Side-chain swaps in a minibinder against a DUF1491 family protein

The target was a DUF1491 family protein from Alphaproteobacteria.

Target sequence: MRLKTEIWVQALILRASHGGAMAMVFNRGDKDAGGCLVRVNTLDGSSSLFSPIFGPEGERIWQERVESGTDNQTIDGLIEKDLRIDPDLWVVEIEDRQGRHFLEETVKKFR

Starting binder: SREVIFTVEFRGYTAEVHARGVGRTGAVLEALPSEDMPADDRVAFMRFVRDHREEFRAAYEEATA

Backbone model:
């Protein structure tokens, strides 16, 4: 059984905080089953963006959506497109100069 | 932890920013666009909150001091 999305987001925020990174929620989605975009802002004008996808066994894994150093404006555009399709999507931003995402599931690199 | 709610007039909408203390890293900010904001205004509000995040955090610290 998967955690409700709101609870999972709260856990992510707490993990980031324990690691010394600050998190922000930029869009509150559906509390029970909303999808989540995770953005990691490296505080140099660029960010990473992670989206959930299905892994080989139907499990949730994360896909890095852009290569390292992608500017914040490009990331904003991707988020806007996703929100047009699904307004129940959570958007969480983690501020971390090391670029840590604090996700506990498999993360696929962009390439 | 204590929560502070800031009301923000943004592009003709009344939106909110919630601030809450978490651990040692300062306030976690949550941008709450109004229900009727379309995606482009929500992303603009997200950018506004990000650009002013230190002001929101400072206001939180002052309010909870």
């Amino acid at each position: 059984m998967r955690l409700k999305t709101e609870i999972w987001v709260q856990a992510l925020i707490l993990r980031a905080s324990h690691g010394g990174a600050m998190a922000m929620v930029f869009n509150r989605g559906d509390k029970d089953a909303g999808g989540c975009l995770v953005r990691v802002n490296t505080l140099d004008g660029s960010s990473s963006l992670f989206s959930p996808i299905f892994g080989p066994e139907g499990e949730r894994i994360w896909q890095e959506r852009v290569e390292s150093g992608t500017d914040n404006q490009t990331i904003d555009g991707l988020i806007e497109k996703d929100l047009r399709i699904d307004p129940d999507l959570w958007v969480v931003e983690i501020e971390d100069r090391q670029g840590r995402h604090f996700l506990e599931e498999t993360v696929k690199k962009f390439r | 932890s204590r929560e502070v709610i800031f009301t923000v007039e943004f592009r003709g909408y009344t939106a909110e920013v919630h601030a809450r203390g978490v651990g040692r890293t300062g306030a976690v900010l949550e941008a709450l666009p109004s229900e009727d904001m379309p995606a482009d205004d929500r992303v603009a509000f997200m950018r506004f909150v990000r650009d002013h995040r230190e002001e929101f955090r400072a206001a939180y610290e002052e309010a909870t001091a």

All structures and binding effects described here, however plausible, were computed rather than measured.

The first mutant combined R24H, G26V, L29V and M46Y. Binder R24 and G26 grazed target S17 and M22, respectively, strand residue L29 paired its backbone with target V25, and helix residue M46 lay against target F26 and I79. With these swaps, the binder was predicted to hold the target far less firmly than the starting baseline. No reliable pose emerged to show which swap was responsible.

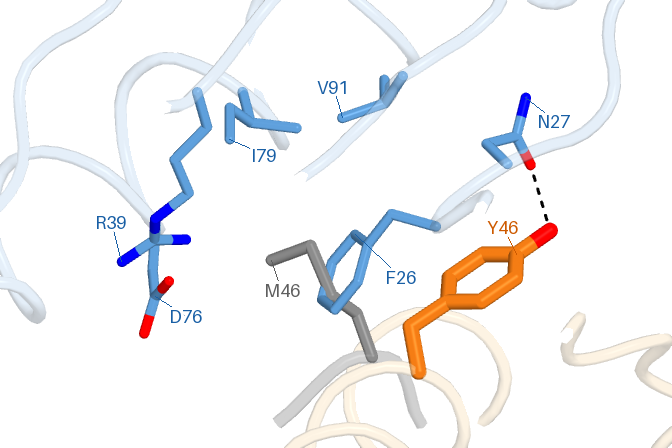
M46Y beside target F26 and I79, with the old side chain gray, the new one orange and target residues blue. Throughout, dashed lines are the polar contacts of just the one model drawn; the description keeps to bonds found in a majority of the models.

R42L and M46E changed two helix positions, removing a hydrogen-bond donor to target N27 and the methionine against target F26 and I79. This mutant was expected to bind far less avidly than the baseline. Its placement was uncertain, but putting a carboxylate against a hydrophobic patch may have been costly.

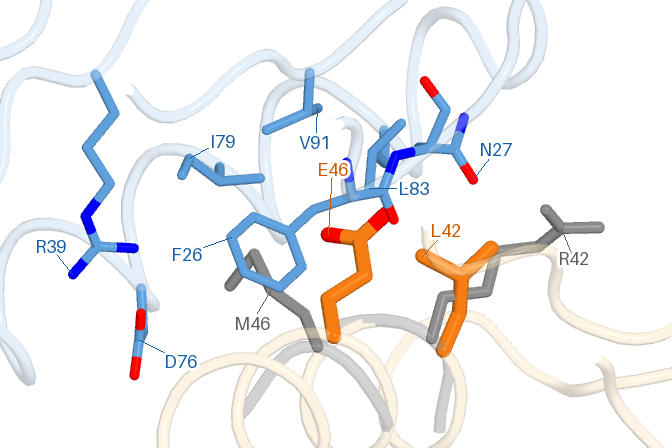
M46E and R42L laid onto the earlier pose, near target F26, N27 and I79.

L32V shortened a strand residue touching target R28, while D40E lengthened a helix acid near the like-charged target E80. The computed outcome was no real change in binding. Binder E40 formed a salt bridge with target R84 and V32 lost its contact, so a gain and a loss may have cancelled.

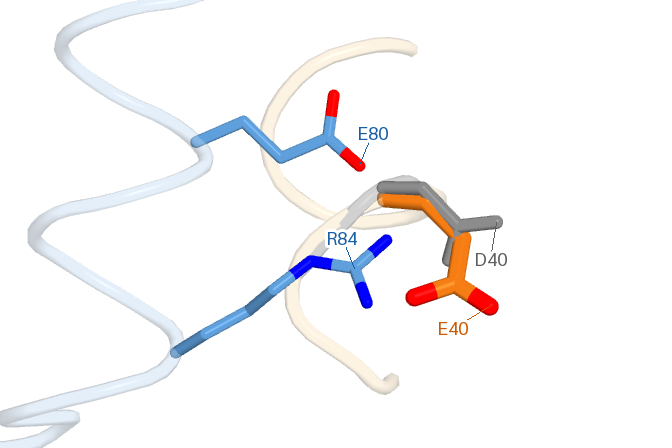
D40E beside target E80 and R84.

V22K altered a strand residue with a backbone hydrogen bond to target S17, and R50H replaced a helix arginine that lay on target F26 and formed salt bridges with target D76 and E93. The prediction flagged the pair as probably looser than the baseline. Binder K22 made no lasting contact, and H50 offered hydrogen bonds to target E93 and E95 in place of the bridges. Either change could account for the loss.

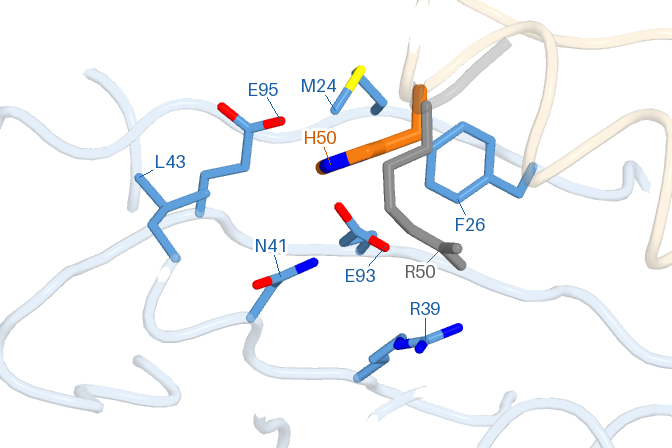
R50H among target F26, E93 and E95.

E30K and A31K changed the strand running along target V25, where binder E30 formed a salt bridge with target R28 and binder A31 touched target F26. With both lysines in place, the modelled complex was far less stable. No dependable pose was found, although repulsion between binder K30 and target R28 was a plausible contributor.

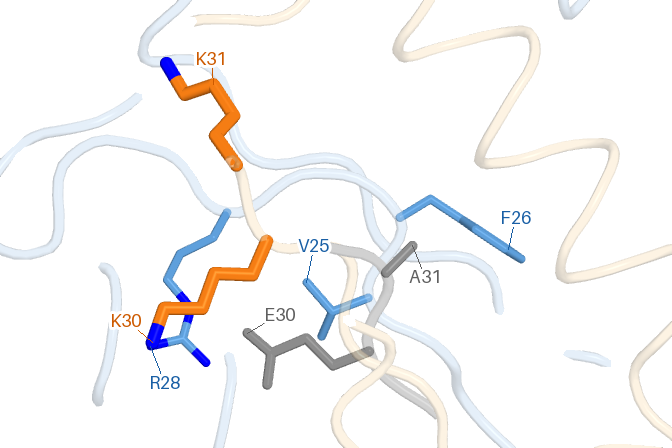
A31K and E30K laid onto the earlier pose, beside target V25, F26 and R28.

A39V enlarged a helix residue resting on target L83 and R84, and M46W enlarged the one on target F26 and I79. The swaps seemed not to matter for predicted binding. Binder W46 kept the methionine's partners, but V39 lost target L83 and V43 lost target D76 and I79, suggesting that the bulk was accommodated without net benefit.

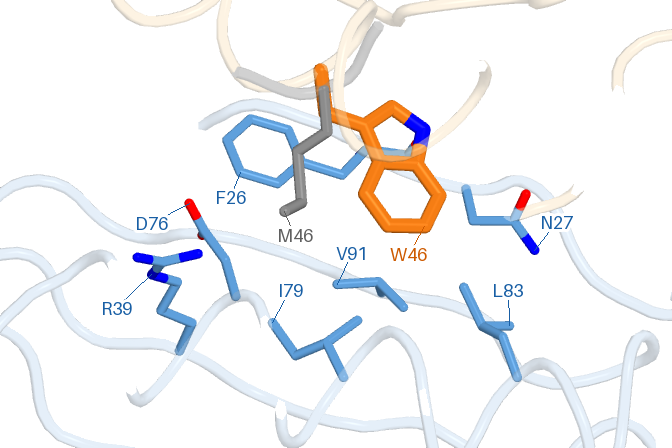
M46W near target F26, I79 and L83.

S34I, at a loop position with no stable target contact, was paired with D40E near target E80. With these swaps, the binder held the target more firmly in the prediction, and the mutant became the baseline. Neither residue gained a partner, but binder V22 now reached target I13 and L14, and binder R57 hydrogen-bonded to the backbone of target A23. The benefit may therefore have been indirect.

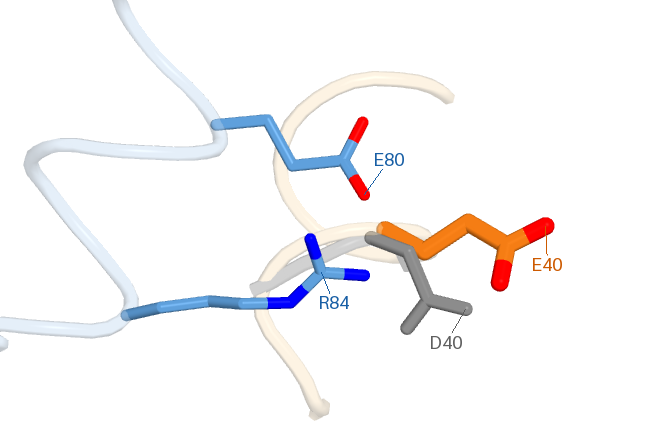
D40E with target E80 and R84.

L29F and E30I changed strand residues lying along target M24, V25 and R28, while E40K and R47H changed helix residues facing target E80 and D76. The mutant was expected to bind far less avidly than the baseline. Backbone pairing survived, but binder F29 no longer touched target M24, and the salt bridges to target R28 and D76 disappeared. These losses probably outweighed any relief of repulsion at target E80.

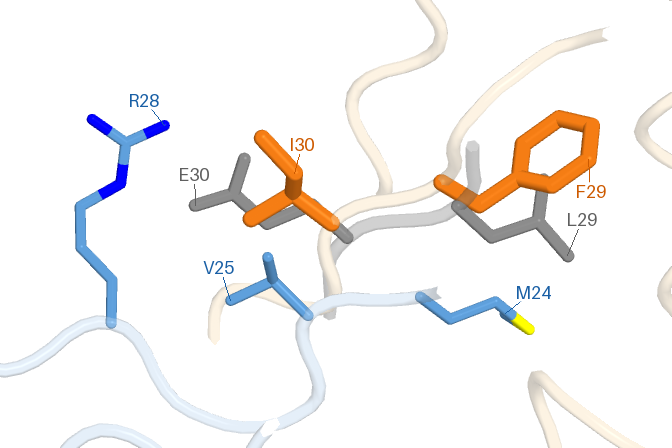
L29F and E30I beside target M24, V25 and R28.

I34L altered the non-contacting loop residue, and R50K replaced the arginine spanning target M24, F26, D76 and E93. The predicted outcome was a loss of binding. Binder K50 kept target F26 and E93 but lost M24 and D76, suggesting that positive charge alone did not reproduce arginine's fit, though the loop swap may also have mattered.

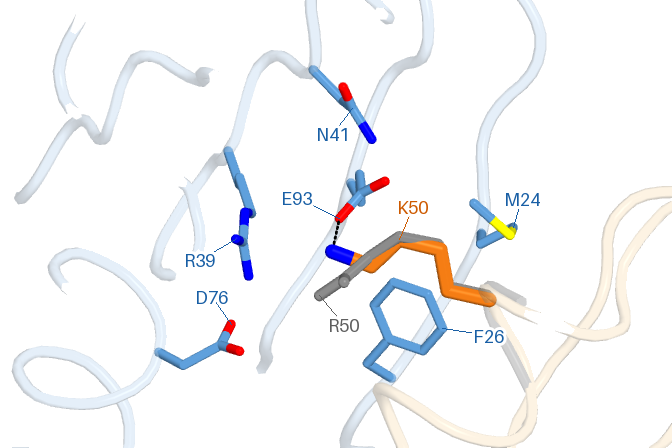
R50K among target M24, F26, D76 and E93.

A31L enlarged the strand residue against target F26, and F48Y changed a helix residue with no persistent target contact. The prediction marked this mutant as probably tighter, and it became the baseline. Binder L31 retained the backbone bond to target V25, and binder E40 gained a salt bridge to target R84. Leucine may have covered target F26 better, although its effect was not separated from that of F48Y.

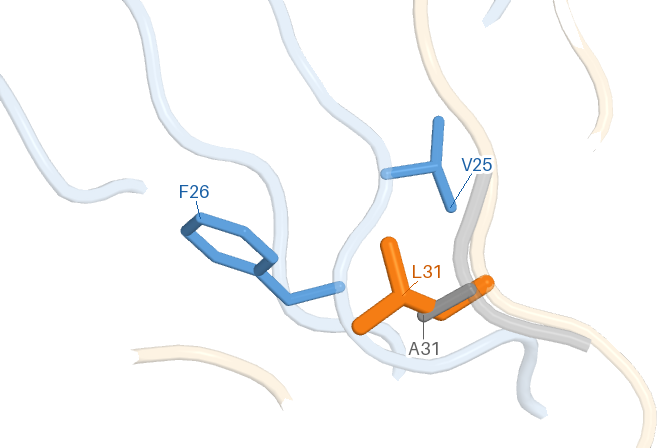
A31L beside target V25 and F26.

L31A, I34S, E40D and E54D came next. Binder L31 had touched target F26 and E40 had bridged to target R84, whereas I34 and helix residue E54 had no regular partners. Once the binder acquired these swaps, the modelled complex was far less stable. The bridge vanished, as did the bond from binder R57 to target A23, and both losses may have contributed.

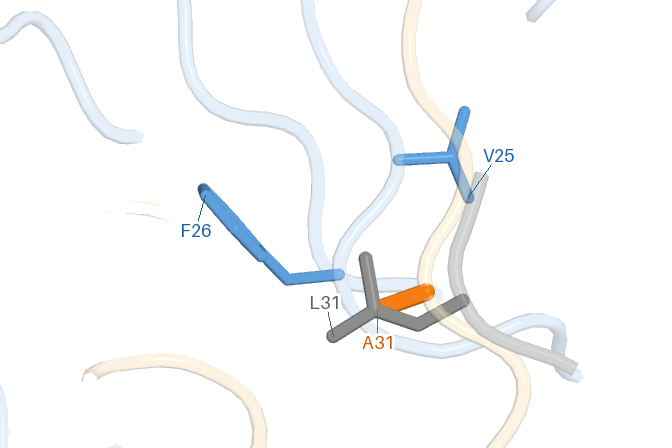
L31A with target V25 and F26.

L31A and E40D were then tried without the other two, shortening the same side chains facing target F26 and R84. They seemed to hurt predicted binding, though less severely. The same bridge and hydrogen bond were lost, supporting a longer side chain at one or both positions. The preceding mutant's extra penalty presumably involved I34S or E54D.

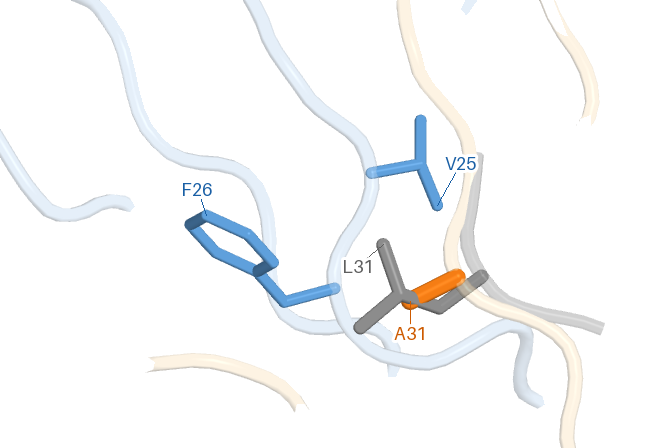
L31A next to target V25 and F26.

G26K added a side chain where the binder strand skimmed target M22, and A39M enlarged the alanine on target L83 and R84. With these swaps, the binder was predicted to hold the target far less firmly. Binder K26 found no partner, M39 lay on target E80 and L83, and the neighboring E40 and V43 lost target R84 and I79, respectively. The added bulk may have displaced the helix.

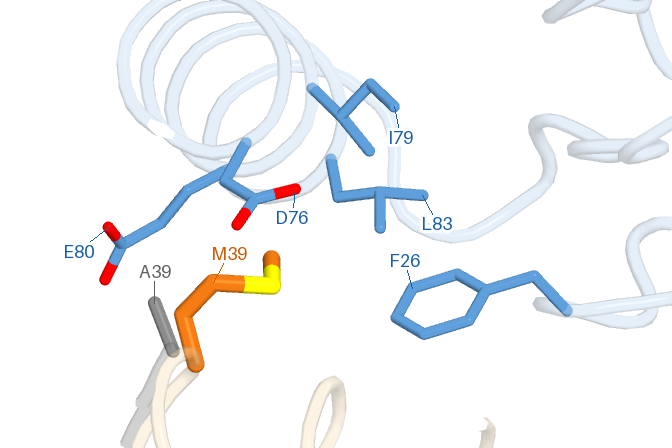
A39M near target I79, E80 and L83, with the old binder laid onto the new pose.

A27V and L32V changed strand residues that only brushed target A23 and R28, while P33N in the loop and E54D changed residues without lasting contacts. This mutant was expected to bind more avidly and became the baseline. Binder V27 lightly touched target M22 and A23, and binder V22 settled against target S17 as binder T25 left it. These small shifts did not clearly explain the gain.

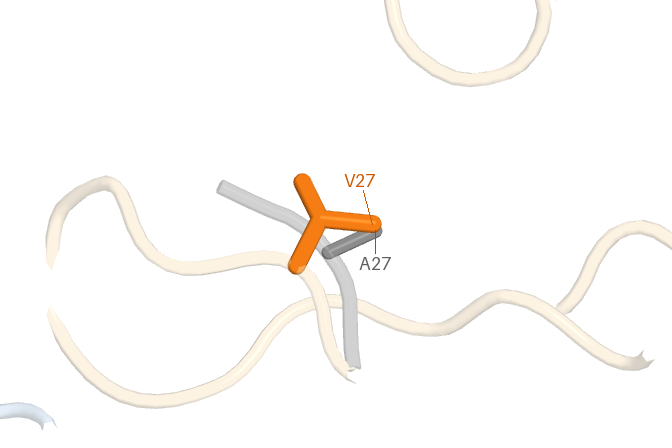
A27V, with no target residue near enough to be drawn.

L31F enlarged the leucine on target F26, and R50L removed the arginine bridging target D76 and E93. The computed outcome was a large loss of binding. Binder F31 kept the leucine's contacts, while L50 touched target M24, F26 and E93 without polar bonds. Leaving a target acid against a nonpolar side chain was one likely cost.

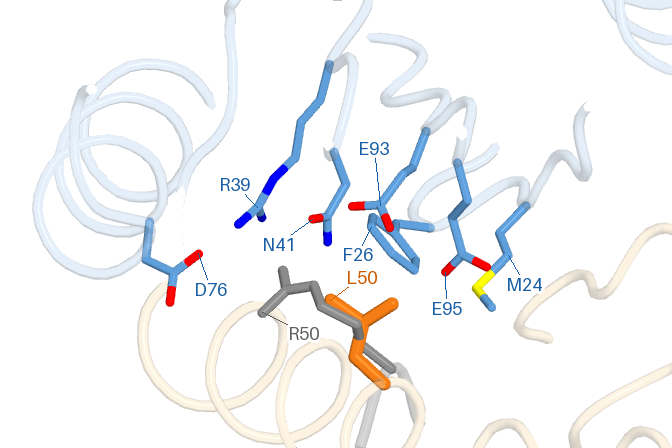
R50L among target M24, F26, D76 and E93.

I34S replaced a loop residue now grazing target F26 and N27, and R50Q put a neutral amide in place of the same bridging arginine. The prediction rated the mutant as probably indistinguishable from the baseline, which was retained. Binder Q50 hydrogen-bonded to target E93, and binder N33 gained bonds to target N27 and the F26 backbone. Together these may have compensated for the missing salt bridges.

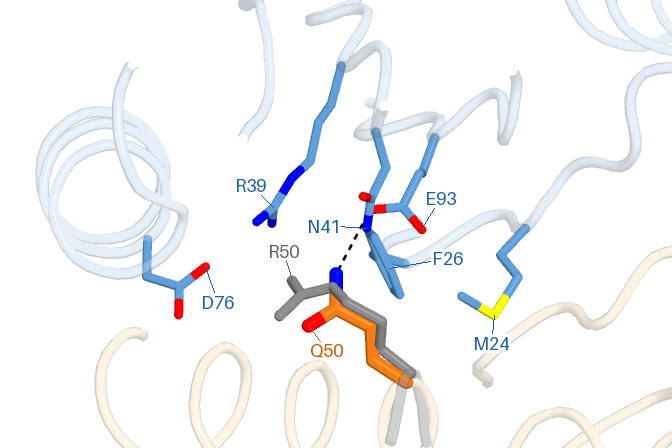
R50Q near target F26, D76 and E93.

G23T, I34S, A39D and E40D were combined. Binder loop residue G23 had skimmed target L14 and S17, I34 had brushed target F26 and N27, and A39 and E40 faced the target helix around E80. With all four swaps, the modelled complex was far less stable. Binder T23 bonded to target S17 and D39 bridged to target R84, but V22 lost its backbone bond to target S17. That loss and the extra acid beside target E80 probably outweighed the gains.

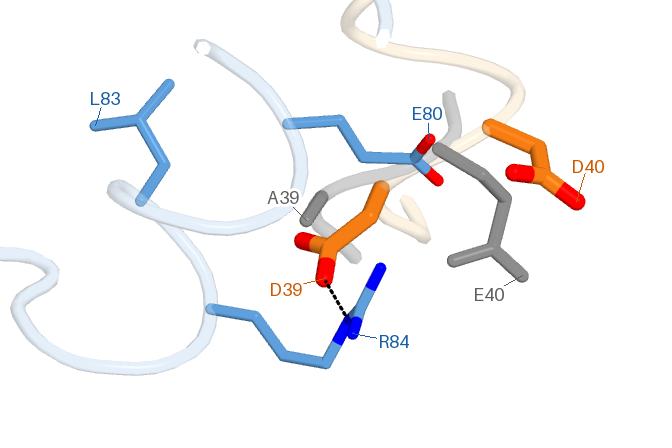
A39D and E40D beside target E80, L83 and R84.

V22N replaced the valine against target I13, L14 and S17, and R53Q replaced a helix arginine that touched target M24 and bridged to target E95. The pair seemed to hurt predicted binding. Binder N22 kept only target S17, Q53 hydrogen-bonded to target E95, and R57 also lost its bridge to that acid. Reduced hydrophobic contact and weaker charge pairing were both plausible causes.

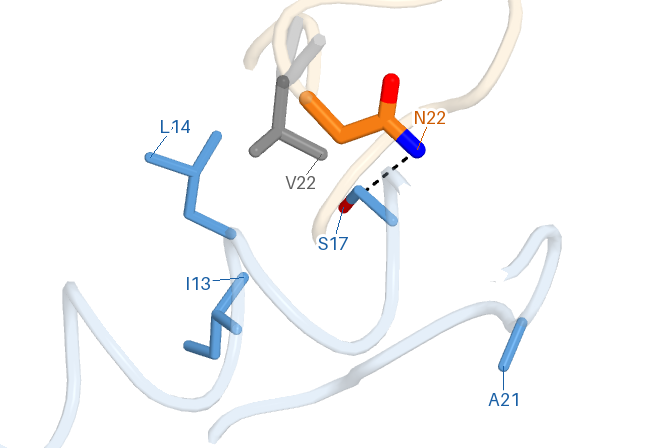
V22N near target I13, L14 and S17.

E30Y removed the acid paired with target R28, and R42T shortened the arginine bonded to target N27 and the P87 backbone. With these swaps, the binder held the target far less firmly in the prediction. Binder Y30 still lay on target V25, but T42 scarcely reached the target, so the missing polar links were the likely cause.

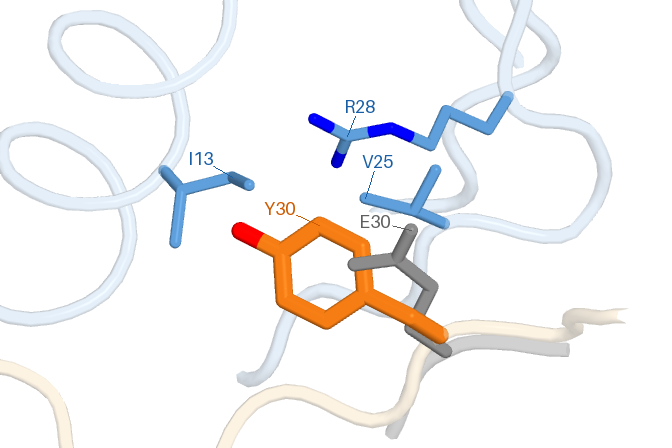
E30Y beside target I13, V25 and R28.

The best design carried A27V, A31L, L32V, P33N, S34I, D40E, F48Y and E54D. It was predicted to bind far better than the start, with a confidently modelled interface.

Final binder: SREVIFTVEFRGYTAEVHARGVGRTGVVLELVNIEDMPAEDRVAFMRYVRDHRDEFRAAYEEATA

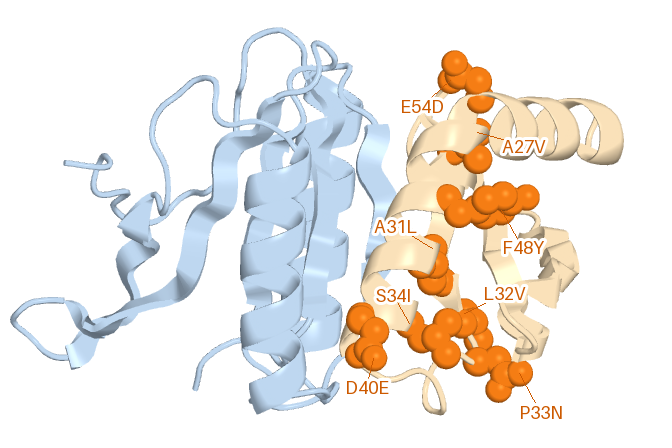
The final complex, with the target pale blue, the binder pale orange and side chains that differ from the start as orange spheres.

Overall, the predictions favored a binder strand whose positions 29 and 31 paired with the backbone of target V25 and set leucines against target M24 and F26, with glutamate at 30 facing target R28. Valine at binder position 22 covered target I13 and L14. Along the binder helix, they favored a small nonpolar residue at 39, glutamate over aspartate at 40, and hydrophobic residues at 43 and 46 against target I79 and F26. Binder arginines supplied the polar links: 42 to target N27 and P87, 47 to target D76, 50 to target D76 and E93, and 53 and 57 to target E95. Glutamine at 50 was tolerated in one combination.

Because swaps always came in groups, these preferences remained inferences. The predictions argued against lysines at binder positions 22, 30 and 31, added bulk at 26, acids at 39 or 46, a nonpolar residue at 50, and giving up E30 or R42.